# Side-chain swaps in a minibinder against RelE

The target is the addiction module toxin RelE from Pandoraea.

Target sequence: MNYRRIQWTVEAAGERKRILRDIAERDGNAVRRLNQLFRKSVDRLEIFPEFGPQGDIPGTRHLTVHKNYRVIYKVEEEYVEVLAVHHVRRQDIPMS

Starting binder sequence: DDERERAFRYLGRKTKSPSAKRTIRRVLRLLRRKKTASEDEKRRLHERLKKLAYELMALLKEEDAREQ

This is the structural model for those sequences.
């Protein structure tokens, strides 16, 4: 069981920033809570890179960080790379 | 090695699950013991660490489900 640092692509980091900015206009406390959820969920990948199930695109995995948001990532030899942050529709609550 | 232990300590501070905290303490104890273990003992510790890690992952998934 090996440690891997978390690395965000410019695209994924930008998407996270846009999401937080949009929420900040409505509720600053929601921004803090969501940022904490991103960190809590994604930081687990440092130890458990296979925490999220495999995605549809070969070599990728996904991790729900909030009922409305999911990260897409891949596991490399020395790091975990977060590739995207996607908005999940509310009616698409995970079946499992 | 030191990064791995720091990551486990971080997980322990963030989880609210007493069971996960206990499992993390056991993981940290075994990781420290592995540093000075013989090759035979390292293999046995590796298997024990794998089981604890799987248990911890399950506990963290259960915690997430309750918070959702």
């Amino acid at each position: 069981m090996n440690y891997r640092r978390i690395q965000w692509t410019v695209e994924a980091a930008g998407e996270r920033k846009r999401i937080l900015r949009d929420i900040a206009e409505r509720d600053g406390n929601a921004v803090r809570r969501l940022n904490q959820l991103f960190r809590k969920s994604v930081d687990r990948l440092e130890i458990f890179p296979e925490f999220g199930p495999q995605g549809d695109i070969p070599g990728t995995r996904h991790l729900t960080v909030h009922k409305n948001y999911r990260v897409i990532y891949k596991v490399e030899e020395e790091y975990v790379e977060v590739l995207a942050v996607h908005h999940v529709r509310r009616q698409d609550i995970p079946m499992s | 090695d030191d990064e791995r232990e720091r990551a486990f300590r971080y997980l322990g501070r963030k989880t609210k699950s007493p069971s996960a905290k206990r499992t993390i303490r056991r993981v940290l104890r075994l990781l420290r013991r592995k540093k000075t273990a013989s090759e035979d003992e390292k293999r046995r510790l590796h298997e024990r660490l794998k089981k604890l890690a799987y248990e911890l992952m399950a506990l963290l998934k259960e915690e997430d489900a309750r918070e959702q």

Every binding outcome here is computed from structures that are themselves predictions, so nothing has been measured.

## 1. L56->P

The first swap is L56->P, in binder helix 3, where the leucine rests against the target's F48. It is predicted to destabilize the complex severely, and the starting design remains the baseline. No reliable binding arrangement emerges. Proline lacks the backbone NH needed for helical hydrogen bonding, so it probably distorts the helix as well as removing the leucine's contact.

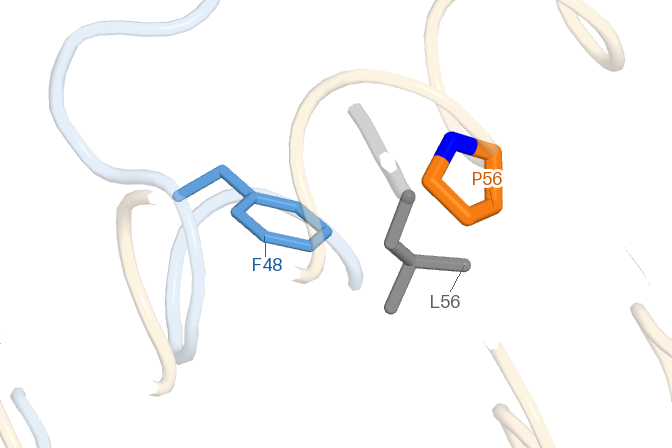
L56->P beside target F48, with the old side chain in gray, the new one in orange and the target in blue. In every panel, a dashed line is a polar contact in that particular model; the text counts only contacts that most of the models share.

## 2. E3->V

In binder helix 1, E3->V replaces a glutamate lying against target Y3. The prediction is a much less stable complex, so the swap is dropped. The binder's position becomes uncertain. Short, β-branched valine may suit both the helix and the tyrosine ring less well than a long, flexible side chain with a polar tip.

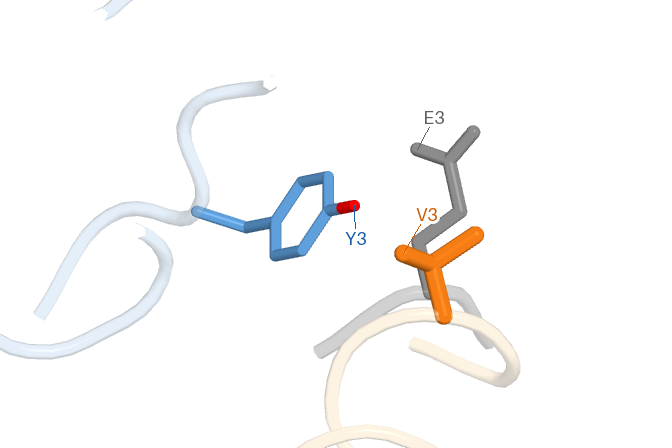
E3->V next to target Y3.

## 3. K61->L

K61->L changes a helix 3 lysine that touches target F51. This is predicted to destabilize the complex greatly, and the baseline stands. The variant cannot be placed with confidence, so contacts offer no explanation. One possibility is that the position is partly exposed to water and needs some polarity despite its aromatic neighbor.

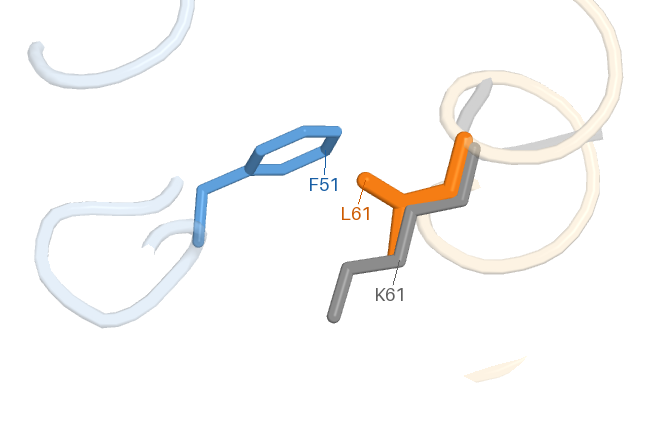
K61->L near target F51, with the variant overlaid on the earlier design's pose.

## 4. K14->A

Binder K14, in helix 1, makes no consistent contact with the target. Trimming it with K14->A is predicted to stabilize the complex, and this design becomes the baseline. The alanine only grazes target K40. The benefit may come from removing a positive charge near that lysine, or from alanine's strong preference for helices.

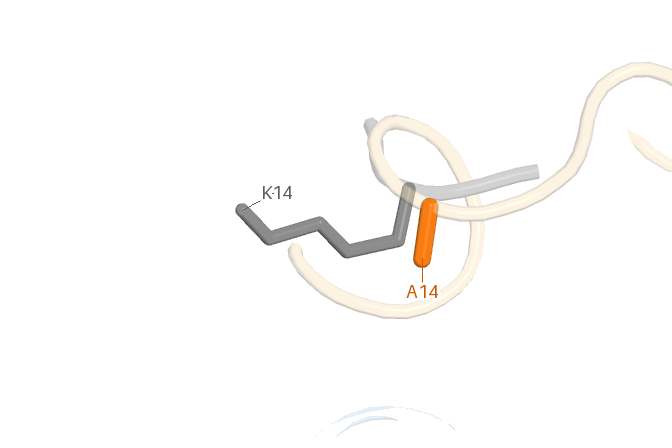
K14->A, with no target residue close enough to be drawn.

## 5. E3->K

E3->K reverses the charge of the binder glutamate that leans on target Y3. The modelled complex becomes more stable, and the swap is kept. Lysine still lies against Y3, while binder A53 loosens its contact with target M1. Unlike valine, lysine preserves a long, helix-friendly stem, though the contacts do not show why it outperforms glutamate.

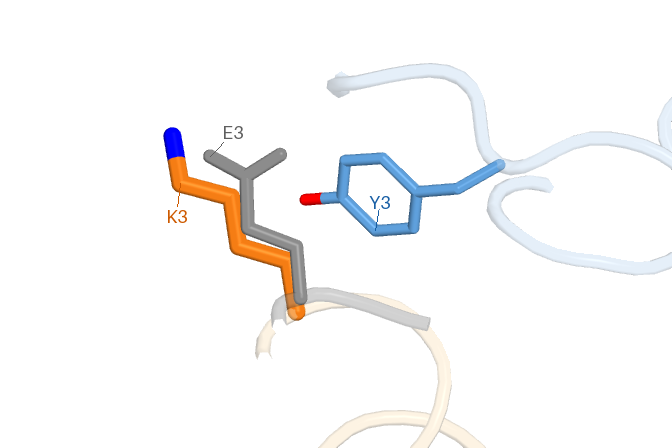
E3->K alongside target Y3.

## 6. L60->G

L60->G removes a helix 3 side chain nestled among target R44, F48 and F51. A large destabilization is predicted, so the baseline is unchanged. The binder no longer has a well-defined place on the target. Glycine probably leaves a cavity in this hydrophobic patch and makes the helix more flexible.

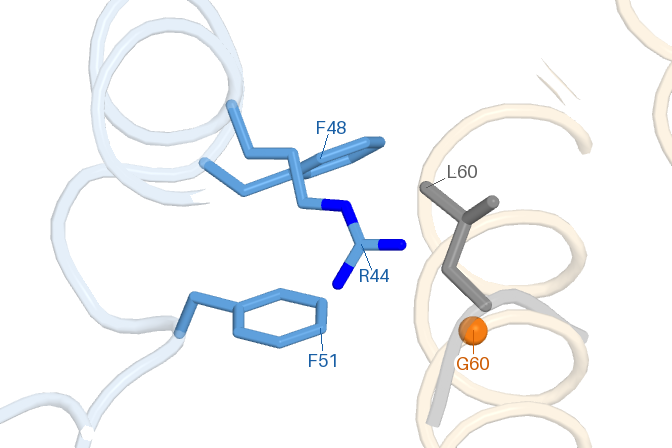
L60->G overlaid on the earlier design's pose, with target R44, F48 and F51.

## 7. R4->V and E63->T

This round pairs R4->V in helix 1 with E63->T in helix 3. The arginine hydrogen-bonds to the backbone of target M1, and the glutamate brushes target K40. The pair is predicted to destabilize the complex and is discarded.

V4 now touches target Y3, and T63 has no lasting partner. Binder A7 also loses target Y3, and binder L11 loses target I47. Looser packing along helix 1 may contribute, but neither swap can be blamed alone.

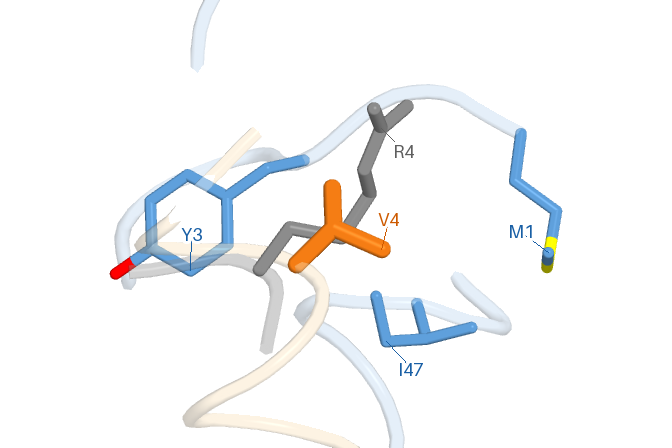
R4->V among target M1, Y3 and I47.

## 8. A53->I

A53->I enlarges a helix 3 residue in light contact with target M1 and F48. Predicted stability is about the same, and alanine stays. Isoleucine settles against F48 and binder A7 reaches target E46, but binder L49 loses target M1. The gains and the loss may simply cancel.

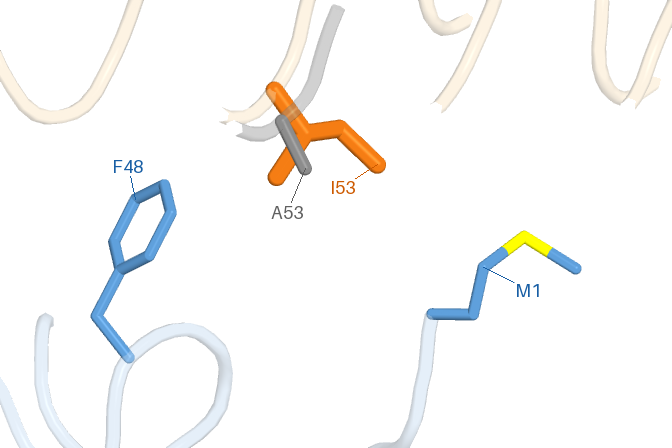
A53->I with target M1 and F48.

## 9. F8->H and K61->I

F8->H alters a helix 1 ring that contacts target M1 and I47, while K61->I replaces the binder lysine on target F51. Together they are predicted to destabilize the complex sharply, and neither is kept. No dependable bound structure results. Histidine may be too polar for its greasy neighbors, and isoleucine may repeat leucine's problem at position 61, but the effects cannot be separated.

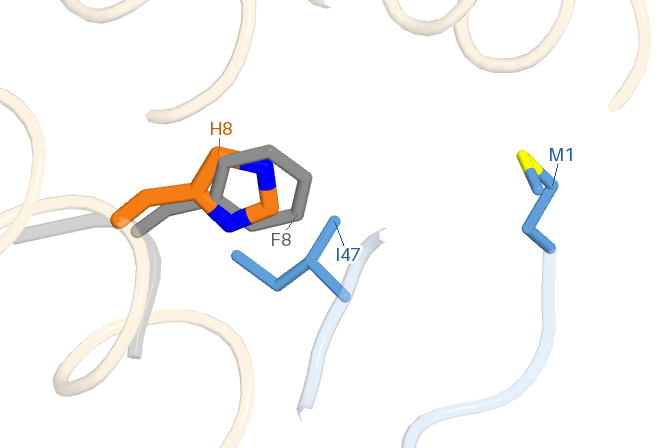
F8->H beside target M1 and I47.

## 10. L60->F

L60->F puts an aromatic ring where the binder's leucine meets target R44, F48 and F51. The swap is predicted to stabilize the complex and joins the baseline. Phenylalanine keeps the same partners; binder E63 gains a salt bridge to R44, although binder L11 slips off target I47. The larger ring probably fills the aromatic patch better and may interact favorably with the arginine's positive charge.

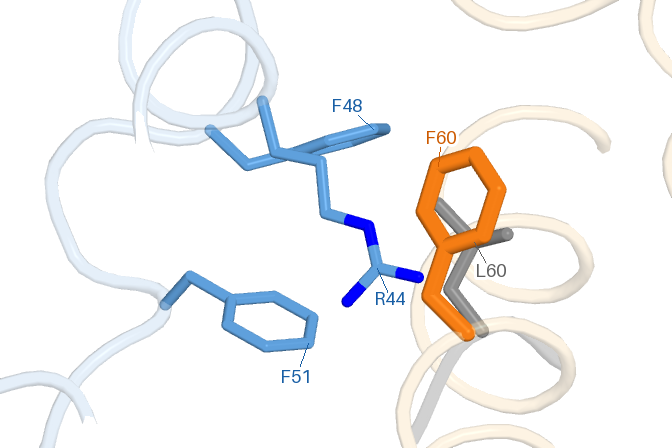
L60->F among target R44, F48 and F51.

## 11. R4->Q and F60->R

R4->Q replaces the binder arginine hydrogen-bonded to target M1's backbone, and F60->R replaces the ring against target R44, F48 and F51. The computed complex is far less stable, so the baseline holds. Where the binder would sit is unclear. A positive charge in a hydrophobic patch beside R44 is a plausible cause, though Q4 may contribute.

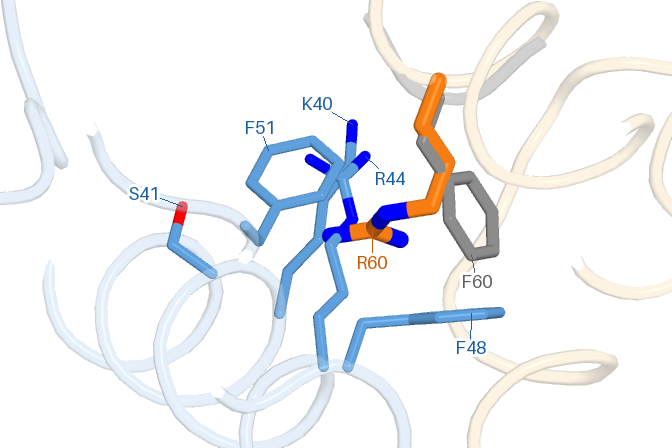
F60->R superimposed on the earlier design's pose, with target K40, S41, R44, F48 and F51.

## 12. M57->E and K61->H

M57->E and K61->H lie a turn apart on binder helix 3. The methionine touches target F48 and F51, while the lysine rests on F51 and hydrogen-bonds to its backbone. The combination is predicted to stabilize the complex, and both swaps carry forward.

E57 still contacts both rings, and H61 stays on F51 without the hydrogen bond. Both may offer packing surface while tolerating water at the patch's edge. The contacts do not clearly explain the gain, and neither swap can be credited alone.

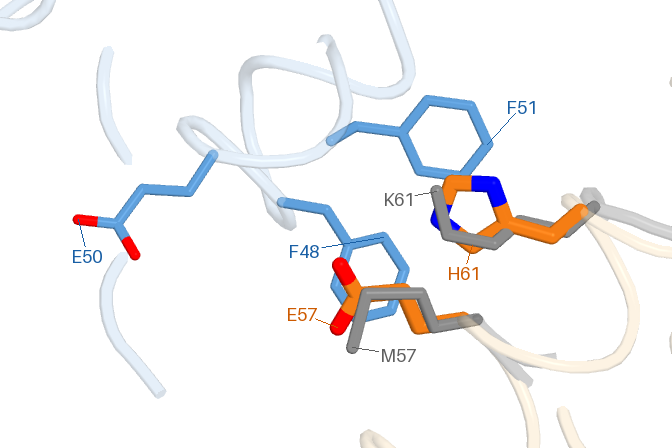
M57->E and K61->H with target F48, E50 and F51.

## 13. L11->I

L11->I moves the branch point of a helix 1 side chain that touches target R44. This is predicted to destabilize the complex, so leucine is retained. Isoleucine contacts target D43 as well as R44, showing that an added contact need not help. Branching next to the backbone may fit this helical position less comfortably.

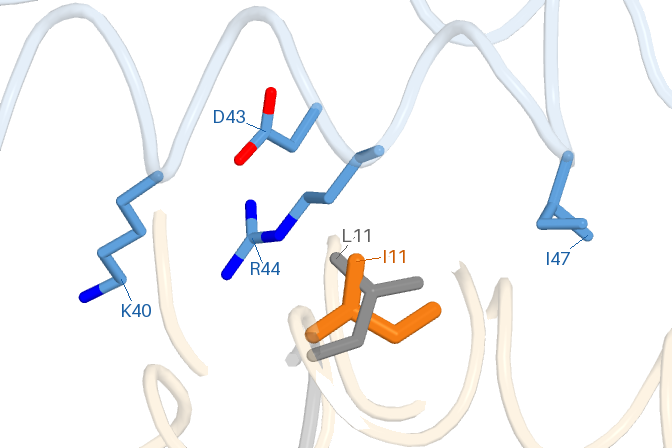
L11->I near target K40, D43, R44 and I47.

## 14. F8->R and F60->D

F8->R and F60->D exchange two binder rings for charged groups. F8 lies against target M1 and I47, and F60 against target R44, F48 and F51. A steep loss of stability is predicted, and both swaps are rejected. No convincing complex forms in the prediction. Aspartate could in principle pair with R44, but that apparently cannot offset the combined loss of hydrophobic packing.

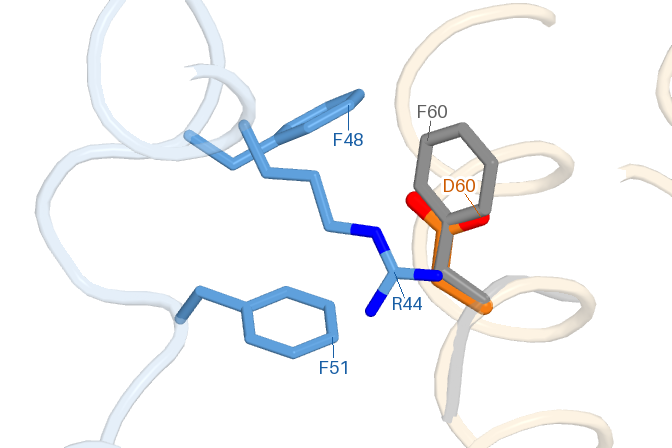
F60->D laid over the earlier design's pose, with target R44, F48 and F51.

## 15. Y10->K

Y10->K replaces a helix 1 tyrosine that contacts target R39, K40 and D43 and hydrogen-bonds to K40's backbone. The swap is predicted to stabilize the complex, giving a new baseline. Lysine lies along D43 and forms salt bridges with target D43 and E46. Binder A7 gains contact with E46, and binder L11 with D43. Matching this acidic pair's charge probably outweighs the tyrosine's lost contacts.

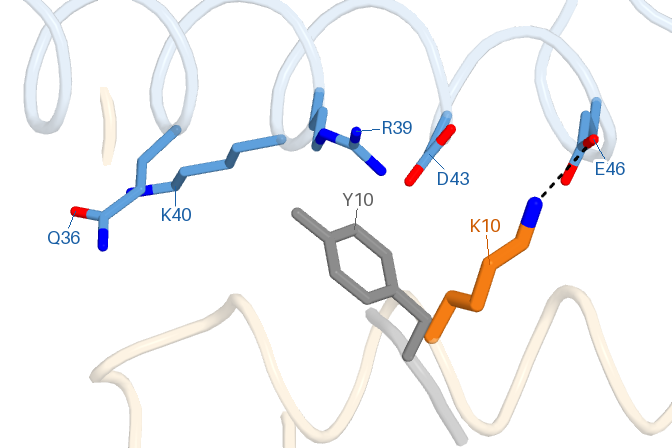
Y10->K with target Q36, R39, K40, D43 and E46.

## 16. L11->W

Binder L11 now touches target D43, R44 and I47, and L11->W makes it much bulkier. The complex is predicted to be strongly destabilized, so the swap is dropped. Tryptophan keeps those partners and adds target F48, while binder R4 gains packing against target M1 and I47. However, binder A7 loses target Y3, E46 and I47, suggesting that the large ring props part of helix 1 away from the surface.

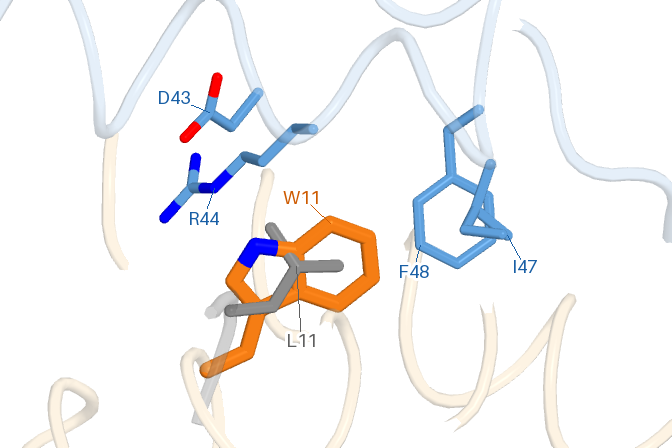
L11->W among target D43, R44, I47 and F48.

## 17. F8->I

F8->I substitutes an aliphatic side chain for the binder ring on target M1 and I47. Computed stability hardly moves, and the baseline keeps phenylalanine. Isoleucine holds on to I47, while binder V27 picks up M1. Hydrophobic character may therefore matter more here than aromaticity.

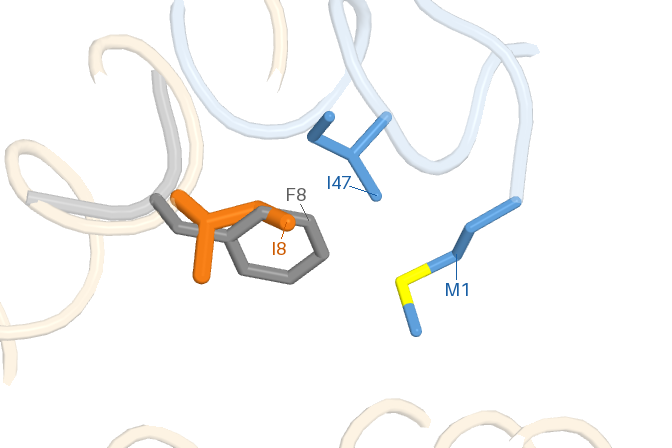
F8->I next to target M1 and I47.

## 18. L11->F

L11->F places a phenyl ring where the binder's leucine meets target D43, R44 and I47. The swap is predicted to leave stability essentially unchanged and is not adopted. Phenylalanine has the same partners, and binder A7 loses target Y3 and E46 but keeps I47. This ring seems easier to accommodate than tryptophan's.

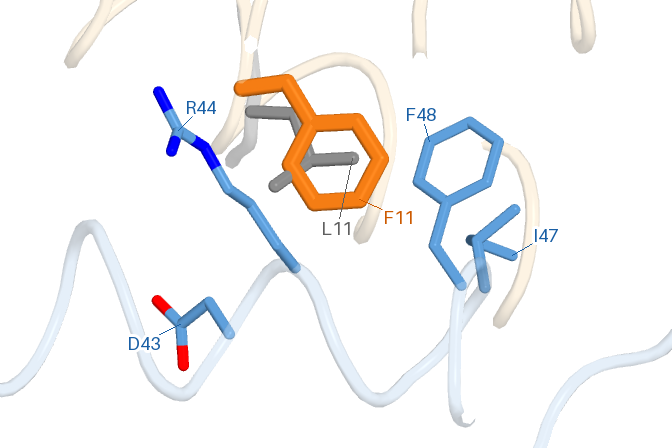
L11->F with target D43, R44, I47 and F48.

## 19. R4->P

R4->P removes the binder arginine that hydrogen-bonds to target M1's backbone. The predicted effect is neutral, and arginine remains in the baseline. Proline rests against target Y3, so the hydrogen bond appears dispensable. Proline is generally tolerated in a helix's first turn, which may explain the contrast with position 56.

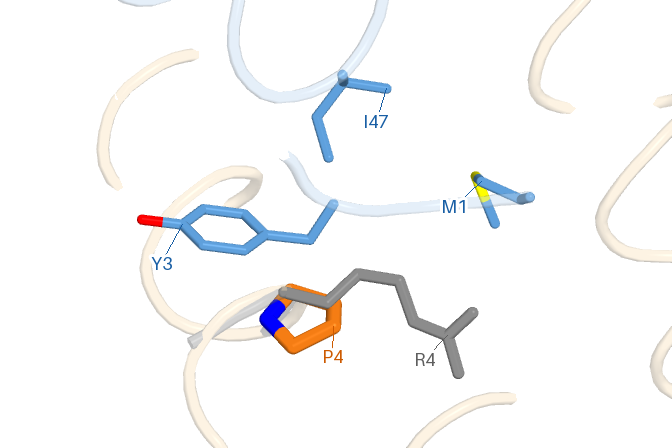
R4->P near target M1, Y3 and I47.

## What this target wants from a binder

The best design is the baseline from round 15: DDKRERAFRKLGRATKSPSAKRTIRRVLRLLRRKKTASEDEKRRLHERLKKLAYELEALFHEEDAREQ

It carries E3->K, Y10->K, K14->A, M57->E, L60->F and K61->H. Its interface is confidently modelled, and the complex is predicted to be far more stable than at the start.

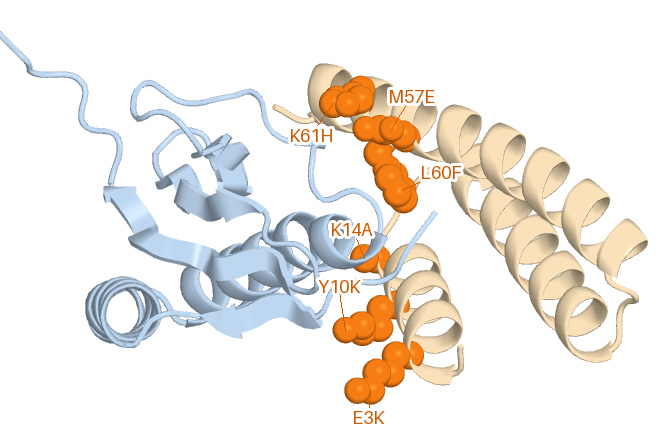
The final complex, with the target in pale blue, the binder in pale orange and side chains that differ from the start as orange spheres.

On binder helix 3, the predictions favor covering target F48 and F51, with phenylalanine at position 60 supported by leucine at 56. Polar residues that can still pack suit the neighboring positions, as E57 and H61 do in combination. Acidic E63 and D64 pair with target R44, and E63 also with target K40.

On helix 1, they favor lysine at 10 for target D43 and E46, lysine at 3 along target Y3, and a small, neutral alanine at 14 beside target K40. Target I47 is covered by A7, a hydrophobic residue at 8, and leucine or phenylalanine at 11. Position 4 tolerates proline, and 53 tolerates isoleucine.

The predictions disfavor proline at 56, glycine at 60, valine at 3, leucine at 61, and isoleucine or tryptophan at 11. Polar or charged replacements at 8 and 60 also look risky, although they appear only in paired swaps.